The target was a MoaD/ThiS family protein from the Terrabacteria group: MSRVRIPPTLRAETAGEREVEASGRTVRELLDDLMGRFPALRGQLLEDDDLAPFVNVYVEGEDVRTRDGLDTPVDERSQVILLPAMAGG

The starting design was a 92-residue minibinder: DALAALSEDDKQDAVRELFDRLVREAFRLLRRQARRNGRRRASRRDRLRAFRAGSDVFLRLWRLVESGEFNAETYARDKRRAERAIRRVLAQ

The site centered on the target's strand residues Arg5, Asn56, Tyr58, Ile81 and Leu83. To one side lay its Pro7, Pro8, Arg11 and Arg18, and to the other, loops carrying Phe54 and Met86. The binder's first helix ran from the arginines toward Met86, while its second passed from Phe54 across the strands. All structures and outcomes here were computed with a structural model, so they are plausible predictions that no measurement has confirmed.

## Mutant 1: D13Y

D13Y was computed to be strongly unfavorable. In the binder's first helix, Asp13 had rested on target Pro8 and formed salt bridges with Arg11 and Arg18. With tyrosine there, the binder could not be placed reliably, probably because a bulky neutral ring could not satisfy the two arginines.

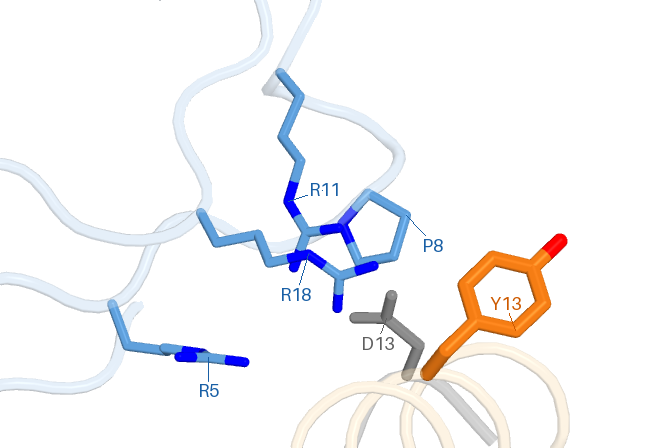
D13Y laid onto the earlier pose, with the old side chain gray, the new one orange, and target Arg5, Pro8, Arg11 and Arg18 blue. The close-ups each come from a single predicted structure, whose polar contacts are dashed; only those that persist from model to model count as bonds in the text.

## Mutant 2: F27W

Predicted affinity was higher with F27W, and this mutant became the working design. Farther along the first helix, Phe27 had touched target Phe54 and Gly88. Tryptophan kept Phe54 and met Ala85 and Gly89 in place of Gly88. Its broader ring presumably covered these loops better, although binder Arg24 lost contact with target Met86.

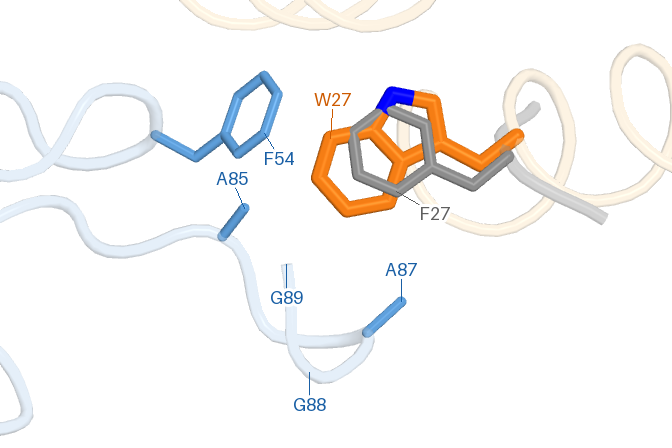
F27W beside target Phe54, Ala85, Gly88 and Gly89.

## Mutant 3: D20W

D20W lowered predicted affinity sharply. Asp20, in the binder's first helix, had lain against target Met86, but the mutant gave no dependable binding arrangement. Tryptophan often pairs well with methionine, so the difficulty may have been a lack of room.

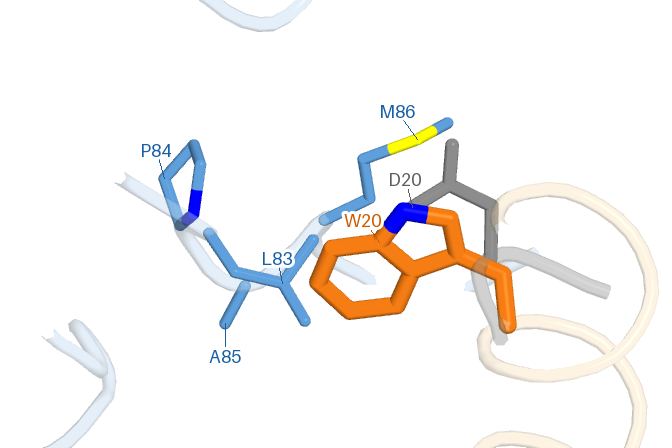
D20W near target Leu83, Pro84, Ala85 and Met86.

## Mutant 4: Q12F

The replacement Q12F was computed to be favorable and joined F27W in the working design. Gln12 of the first helix had hydrogen-bonded to target Arg5, whereas phenylalanine lay against Arg5, Pro7 and Ile81. These offered a largely nonpolar surface that likely suited a ring. Binder Glu8 also gained a salt bridge to target Arg5, and binder Arg16 gained hydrogen bonds to target Thr9 and the Pro84 backbone.

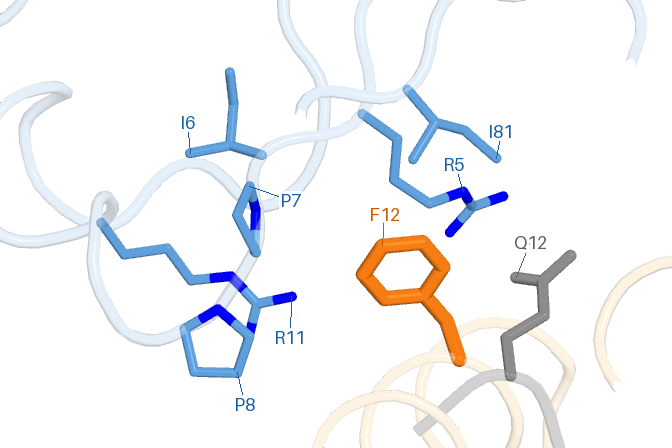
Q12F with target Arg5, Pro7 and Ile81.

## Mutant 5: F58V

With F58V, predicted affinity was much lower. In the second helix, Phe58 had spanned target Tyr58, Ile81 and Leu83, but valine only grazed Leu83, apparently too short to fill the space. Salt bridges from binder Glu8 and Asp10 disappeared too, and binder Arg52 came near the like-charged target Arg65.

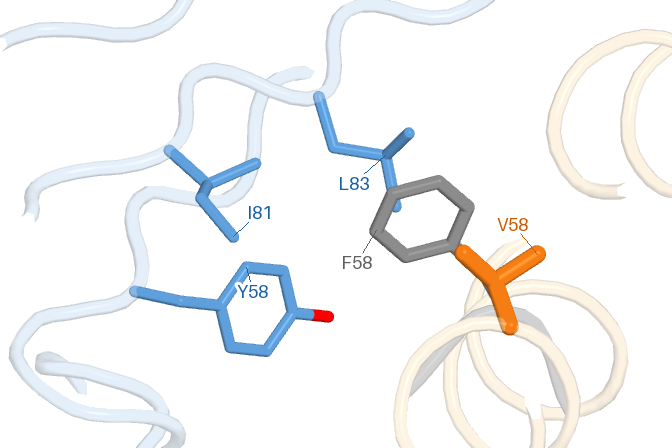
F58V opposite target Tyr58, Ile81 and Leu83.

## Mutant 6: L48M

L48M left predicted affinity essentially unchanged and was not kept. At this second-helix position, leucine and methionine both contacted target Pro53 and Phe54, suggesting that a flexible hydrophobic chain of similar size could do the same job.

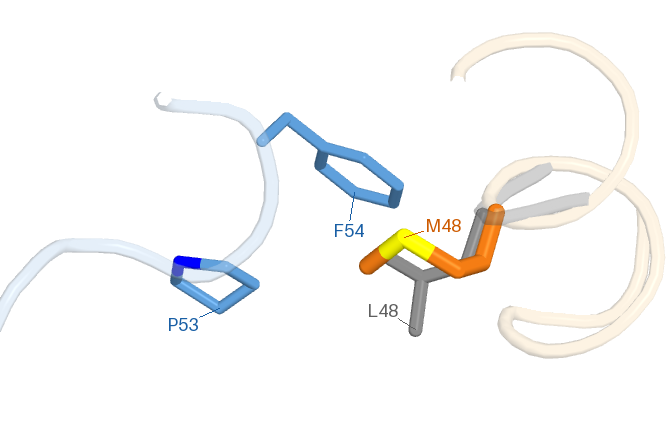
L48M beside target Pro53 and Phe54.

## Mutant 7: F19Y

F19Y was computed to be highly unfavorable. Phe19 of the first helix had sat against target Leu83 and Ala85, and tyrosine retained only Leu83. Binder Arg52 again approached target Arg65. The added hydroxyl may have been hard to accommodate on a close-fitting nonpolar surface.

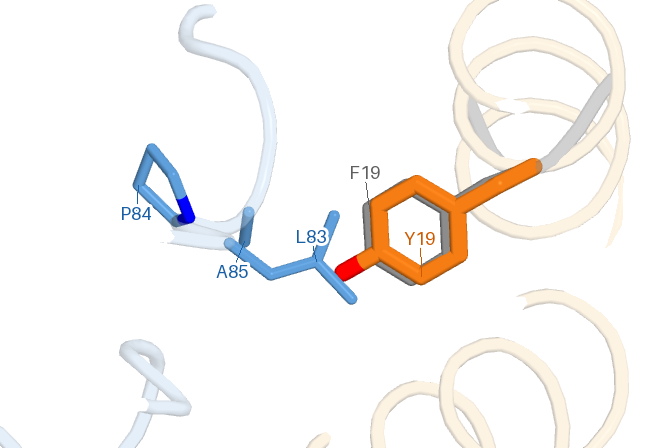
F19Y with target Leu83, Pro84 and Ala85.

## Mutant 8: L48V

Predicted affinity fell steeply with L48V. Binder Leu48 had reached target Pro53 and Phe54, while valine met only Phe54. Valine is shorter than leucine or methionine, and its branch next to the backbone suits helices less well. Either feature could have contributed.

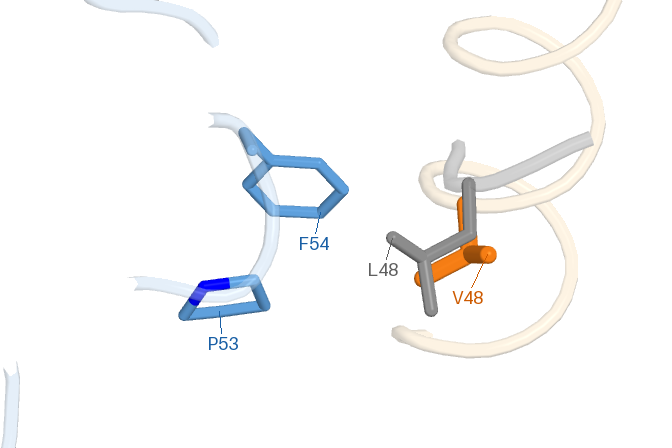
L48V near target Pro53 and Phe54.

## Mutant 9: F58I

F58I gave much lower predicted affinity. Isoleucine made no lasting contact where binder Phe58 had covered target Tyr58, Ile81 and Leu83, and binder Phe12 came away from target Pro7 and Ile81. Together with the valine mutant, this suggested that the position needed a ring's reach and breadth as well as hydrophobicity.

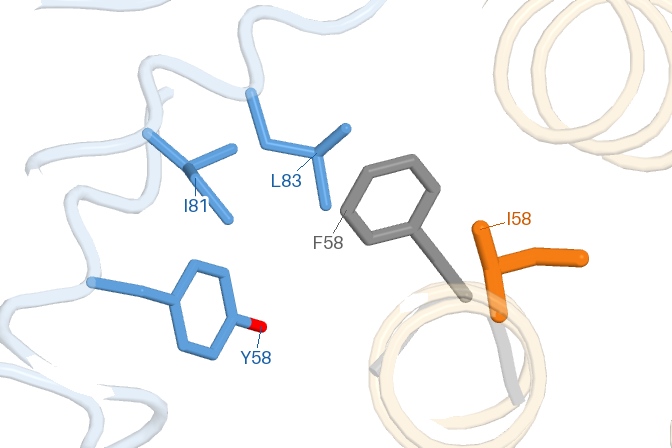
F58I opposite target Tyr58, Ile81 and Leu83.

## Mutant 10: R63F

The computed effect of R63F was strongly unfavorable. Arg63, in the second helix, had donated a hydrogen bond to the backbone of target Gly61. The mutant yielded no trustworthy complex. A phenylalanine side chain cannot make that bond, though this alone may not explain so large an effect.

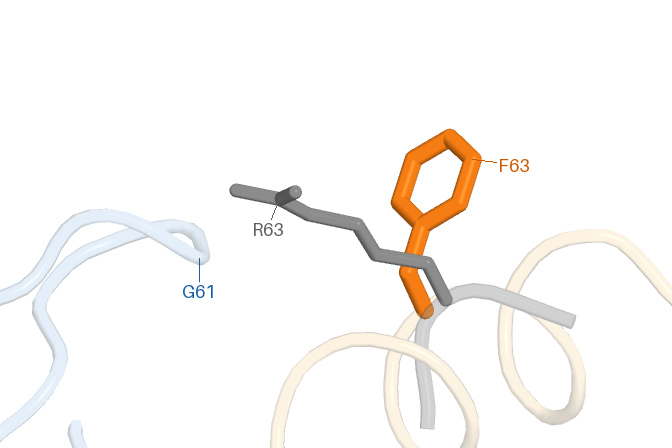
R63F laid onto the earlier pose near target Gly61.

## Mutant 11: L48P

L48P was computed to be very unfavorable. Binder Leu48 had rested on target Pro53 and Phe54, but with proline the binder's placement became uncertain. Lacking a backbone amide hydrogen, proline probably disturbed the second helix itself.

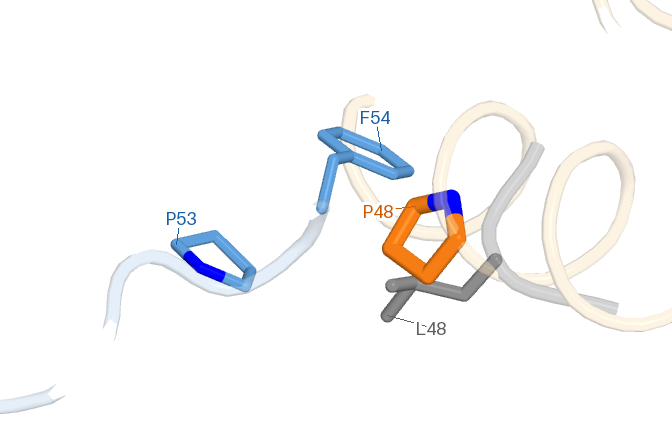
L48P laid onto the earlier pose beside target Pro53 and Phe54.

## Mutant 12: D13Q

Predicted affinity was far lower with D13Q. Glutamine lost the salt bridges from binder Asp13 to target Arg11 and Arg18 and merely brushed Pro8. Binder Asp9 and Asp10 lost salt bridges as well. Since both neutral replacements fared badly, the negative charge was the likely requirement.

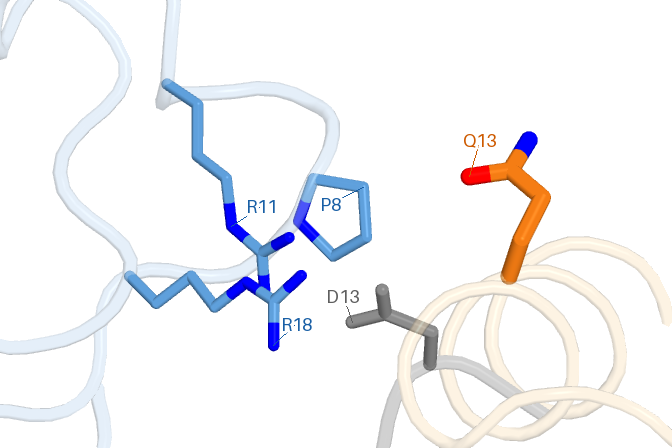
D13Q with target Pro8, Arg11 and Arg18.

## Mutant 13: S55I

S55I was computed to be markedly unfavorable. Ser55 of the second helix had hydrogen-bonded to target Asn56, and isoleucine instead pressed against Asn56, Tyr58 and Leu83. Meanwhile, binder Arg16 and Phe19 both lost target Leu83. The larger side chain seemed to gain its contacts by crowding out those of the first helix.

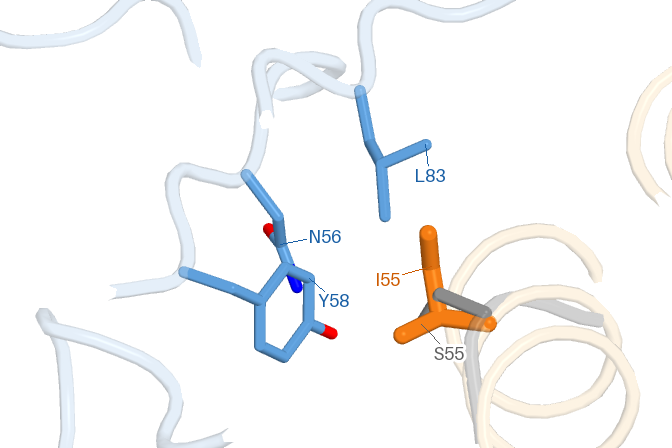
S55I among target Asn56, Tyr58 and Leu83.

## Mutant 14: F51M

F51M brought predicted affinity far below that of the working design. In the second helix, methionine touched target Phe54, Val55, Asn56 and Ala85 just as Phe51 had, so these contacts did not explain the drop. Changes elsewhere were mixed: binder Arg44 gained a salt bridge to target Glu47, while binder Arg16 lost its hydrogen bonds. A rigid ring perhaps filled the site better.

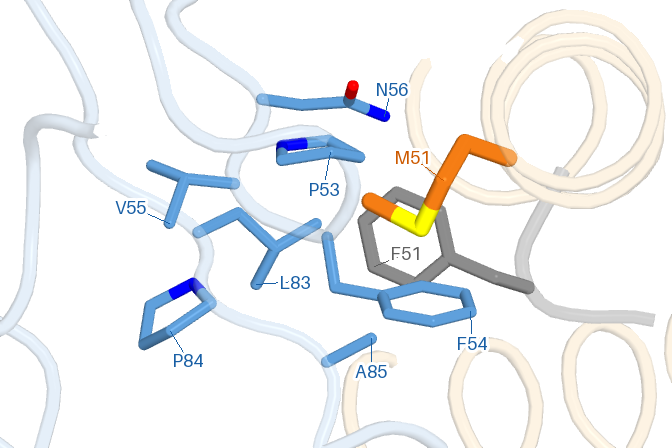
F51M with target Phe54, Val55, Asn56 and Ala85.

## Mutant 15: V23K

For V23K, predicted affinity was much lower. Val23 of the first helix had touched target Met86, and with lysine no reliable binding mode emerged. A long, charged side chain was probably a poor match for that nonpolar neighbor.

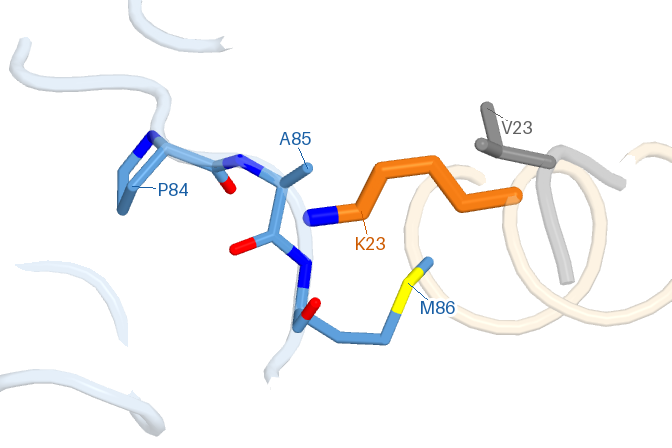
V23K laid onto the earlier pose near target Pro84, Ala85 and Met86.

## Mutant 16: R16F

R16F was computed to be strongly favorable and entered the working design. In the first helix, Arg16 had lain along target Pro7, Pro8, Leu83 and Pro84, hydrogen-bonding to Thr9 and the Pro84 backbone. Phenylalanine gave up those bonds but contacted all the same residues. Aromatic rings stack well on prolines, and this patch probably preferred one to a partly buried charge.

Elsewhere, binder Phe19 gained contact with target Pro84, binder Asp9 traded its salt bridge with target Arg18 for a backbone hydrogen bond, and binder Ser55 lost its bond to target Asn56.

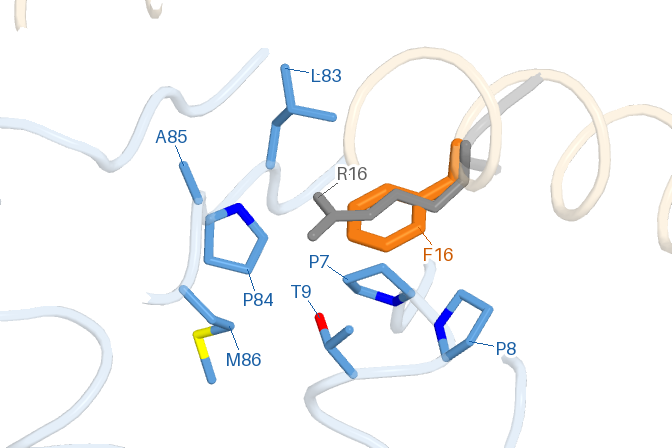
R16F among target Pro7, Pro8, Thr9, Leu83 and Pro84.

## Mutant 17: R47M

R47M was computed to be about neutral, so the working design kept arginine. Both side chains reached from the second helix to target Phe54, implying that this contact depended more on a long chain than on charge.

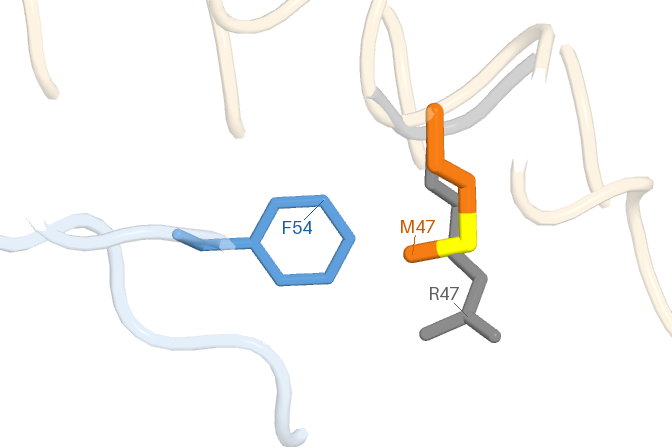
R47M beside target Phe54.

## Mutant 18: F19W

Predicted affinity was lower with F19W. Like binder Phe19, tryptophan touched target Leu83, Pro84 and Ala85, and binder Ser55 regained its bond to target Asn56. The contacts offered no clear cause, but the tyrosine and tryptophan results together hinted at a space sized for phenylalanine.

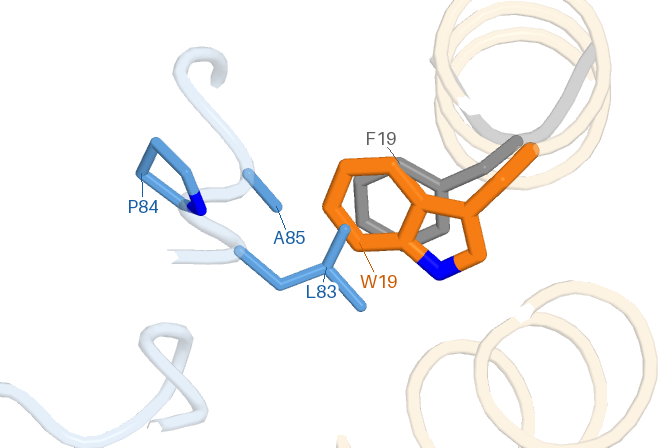
F19W with target Leu83, Pro84 and Ala85.

## Mutant 19: L59I

L59I made no appreciable difference to predicted affinity and was not carried forward. This second-helix position contacted target Tyr58 and Gly61 with either isomer and seemed tolerant of the altered branching. The bond from binder Ser55 to target Asn56 returned without evident benefit.

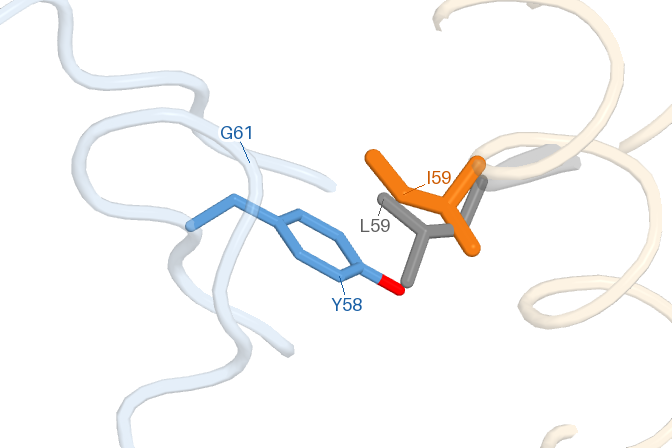
L59I beside target Tyr58 and Gly61.

## The final design and the target's preferences

The best design combined Q12F/R16F/F27W and had far higher predicted affinity than the start: DALAALSEDDKFDAVFELFDRLVREAWRLLRRQARRNGRRRASRRDRLRAFRAGSDVFLRLWRLVESGEFNAETYARDKRRAERAIRRVLAQ

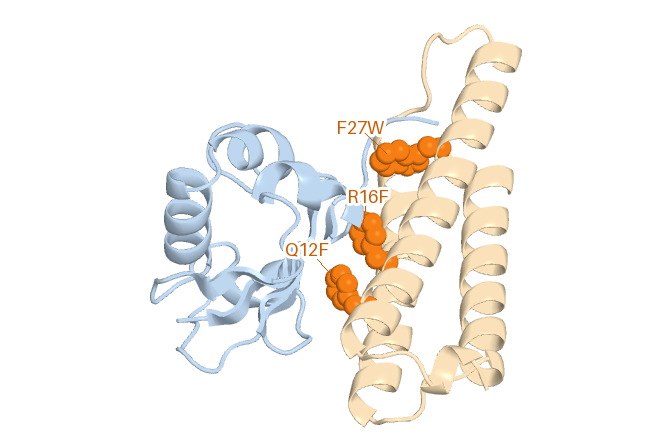
The final complex, with the target pale blue, the binder pale orange, and the Q12F/R16F/F27W side chains as orange spheres.

The predictions favored an aromatic binding face with an acidic end. On the binder's first helix, that meant phenylalanines at 12, 16 and 19 over the target's Pro7, Pro8, Ile81, Leu83 and Pro84, and tryptophan at 27 against target Phe54. On the second helix, they favored Phe51 and Phe58 over every nonaromatic replacement tried. Binder Asp13 appeared to anchor the acidic end at target Arg11 and Arg18, and binder Arg63, a donor to the target's Gly61 backbone, was preferred to phenylalanine.

The binder tolerated methionine at 47 or 48 and isoleucine at 59. The predictions argued against neutralizing position 13, enlarging the ring at 19, adding bulk at 20 or 55, placing lysine at 23, and putting valine or proline at 48. New rings were favored where they could lie on the target's nonpolar surface with room to fit.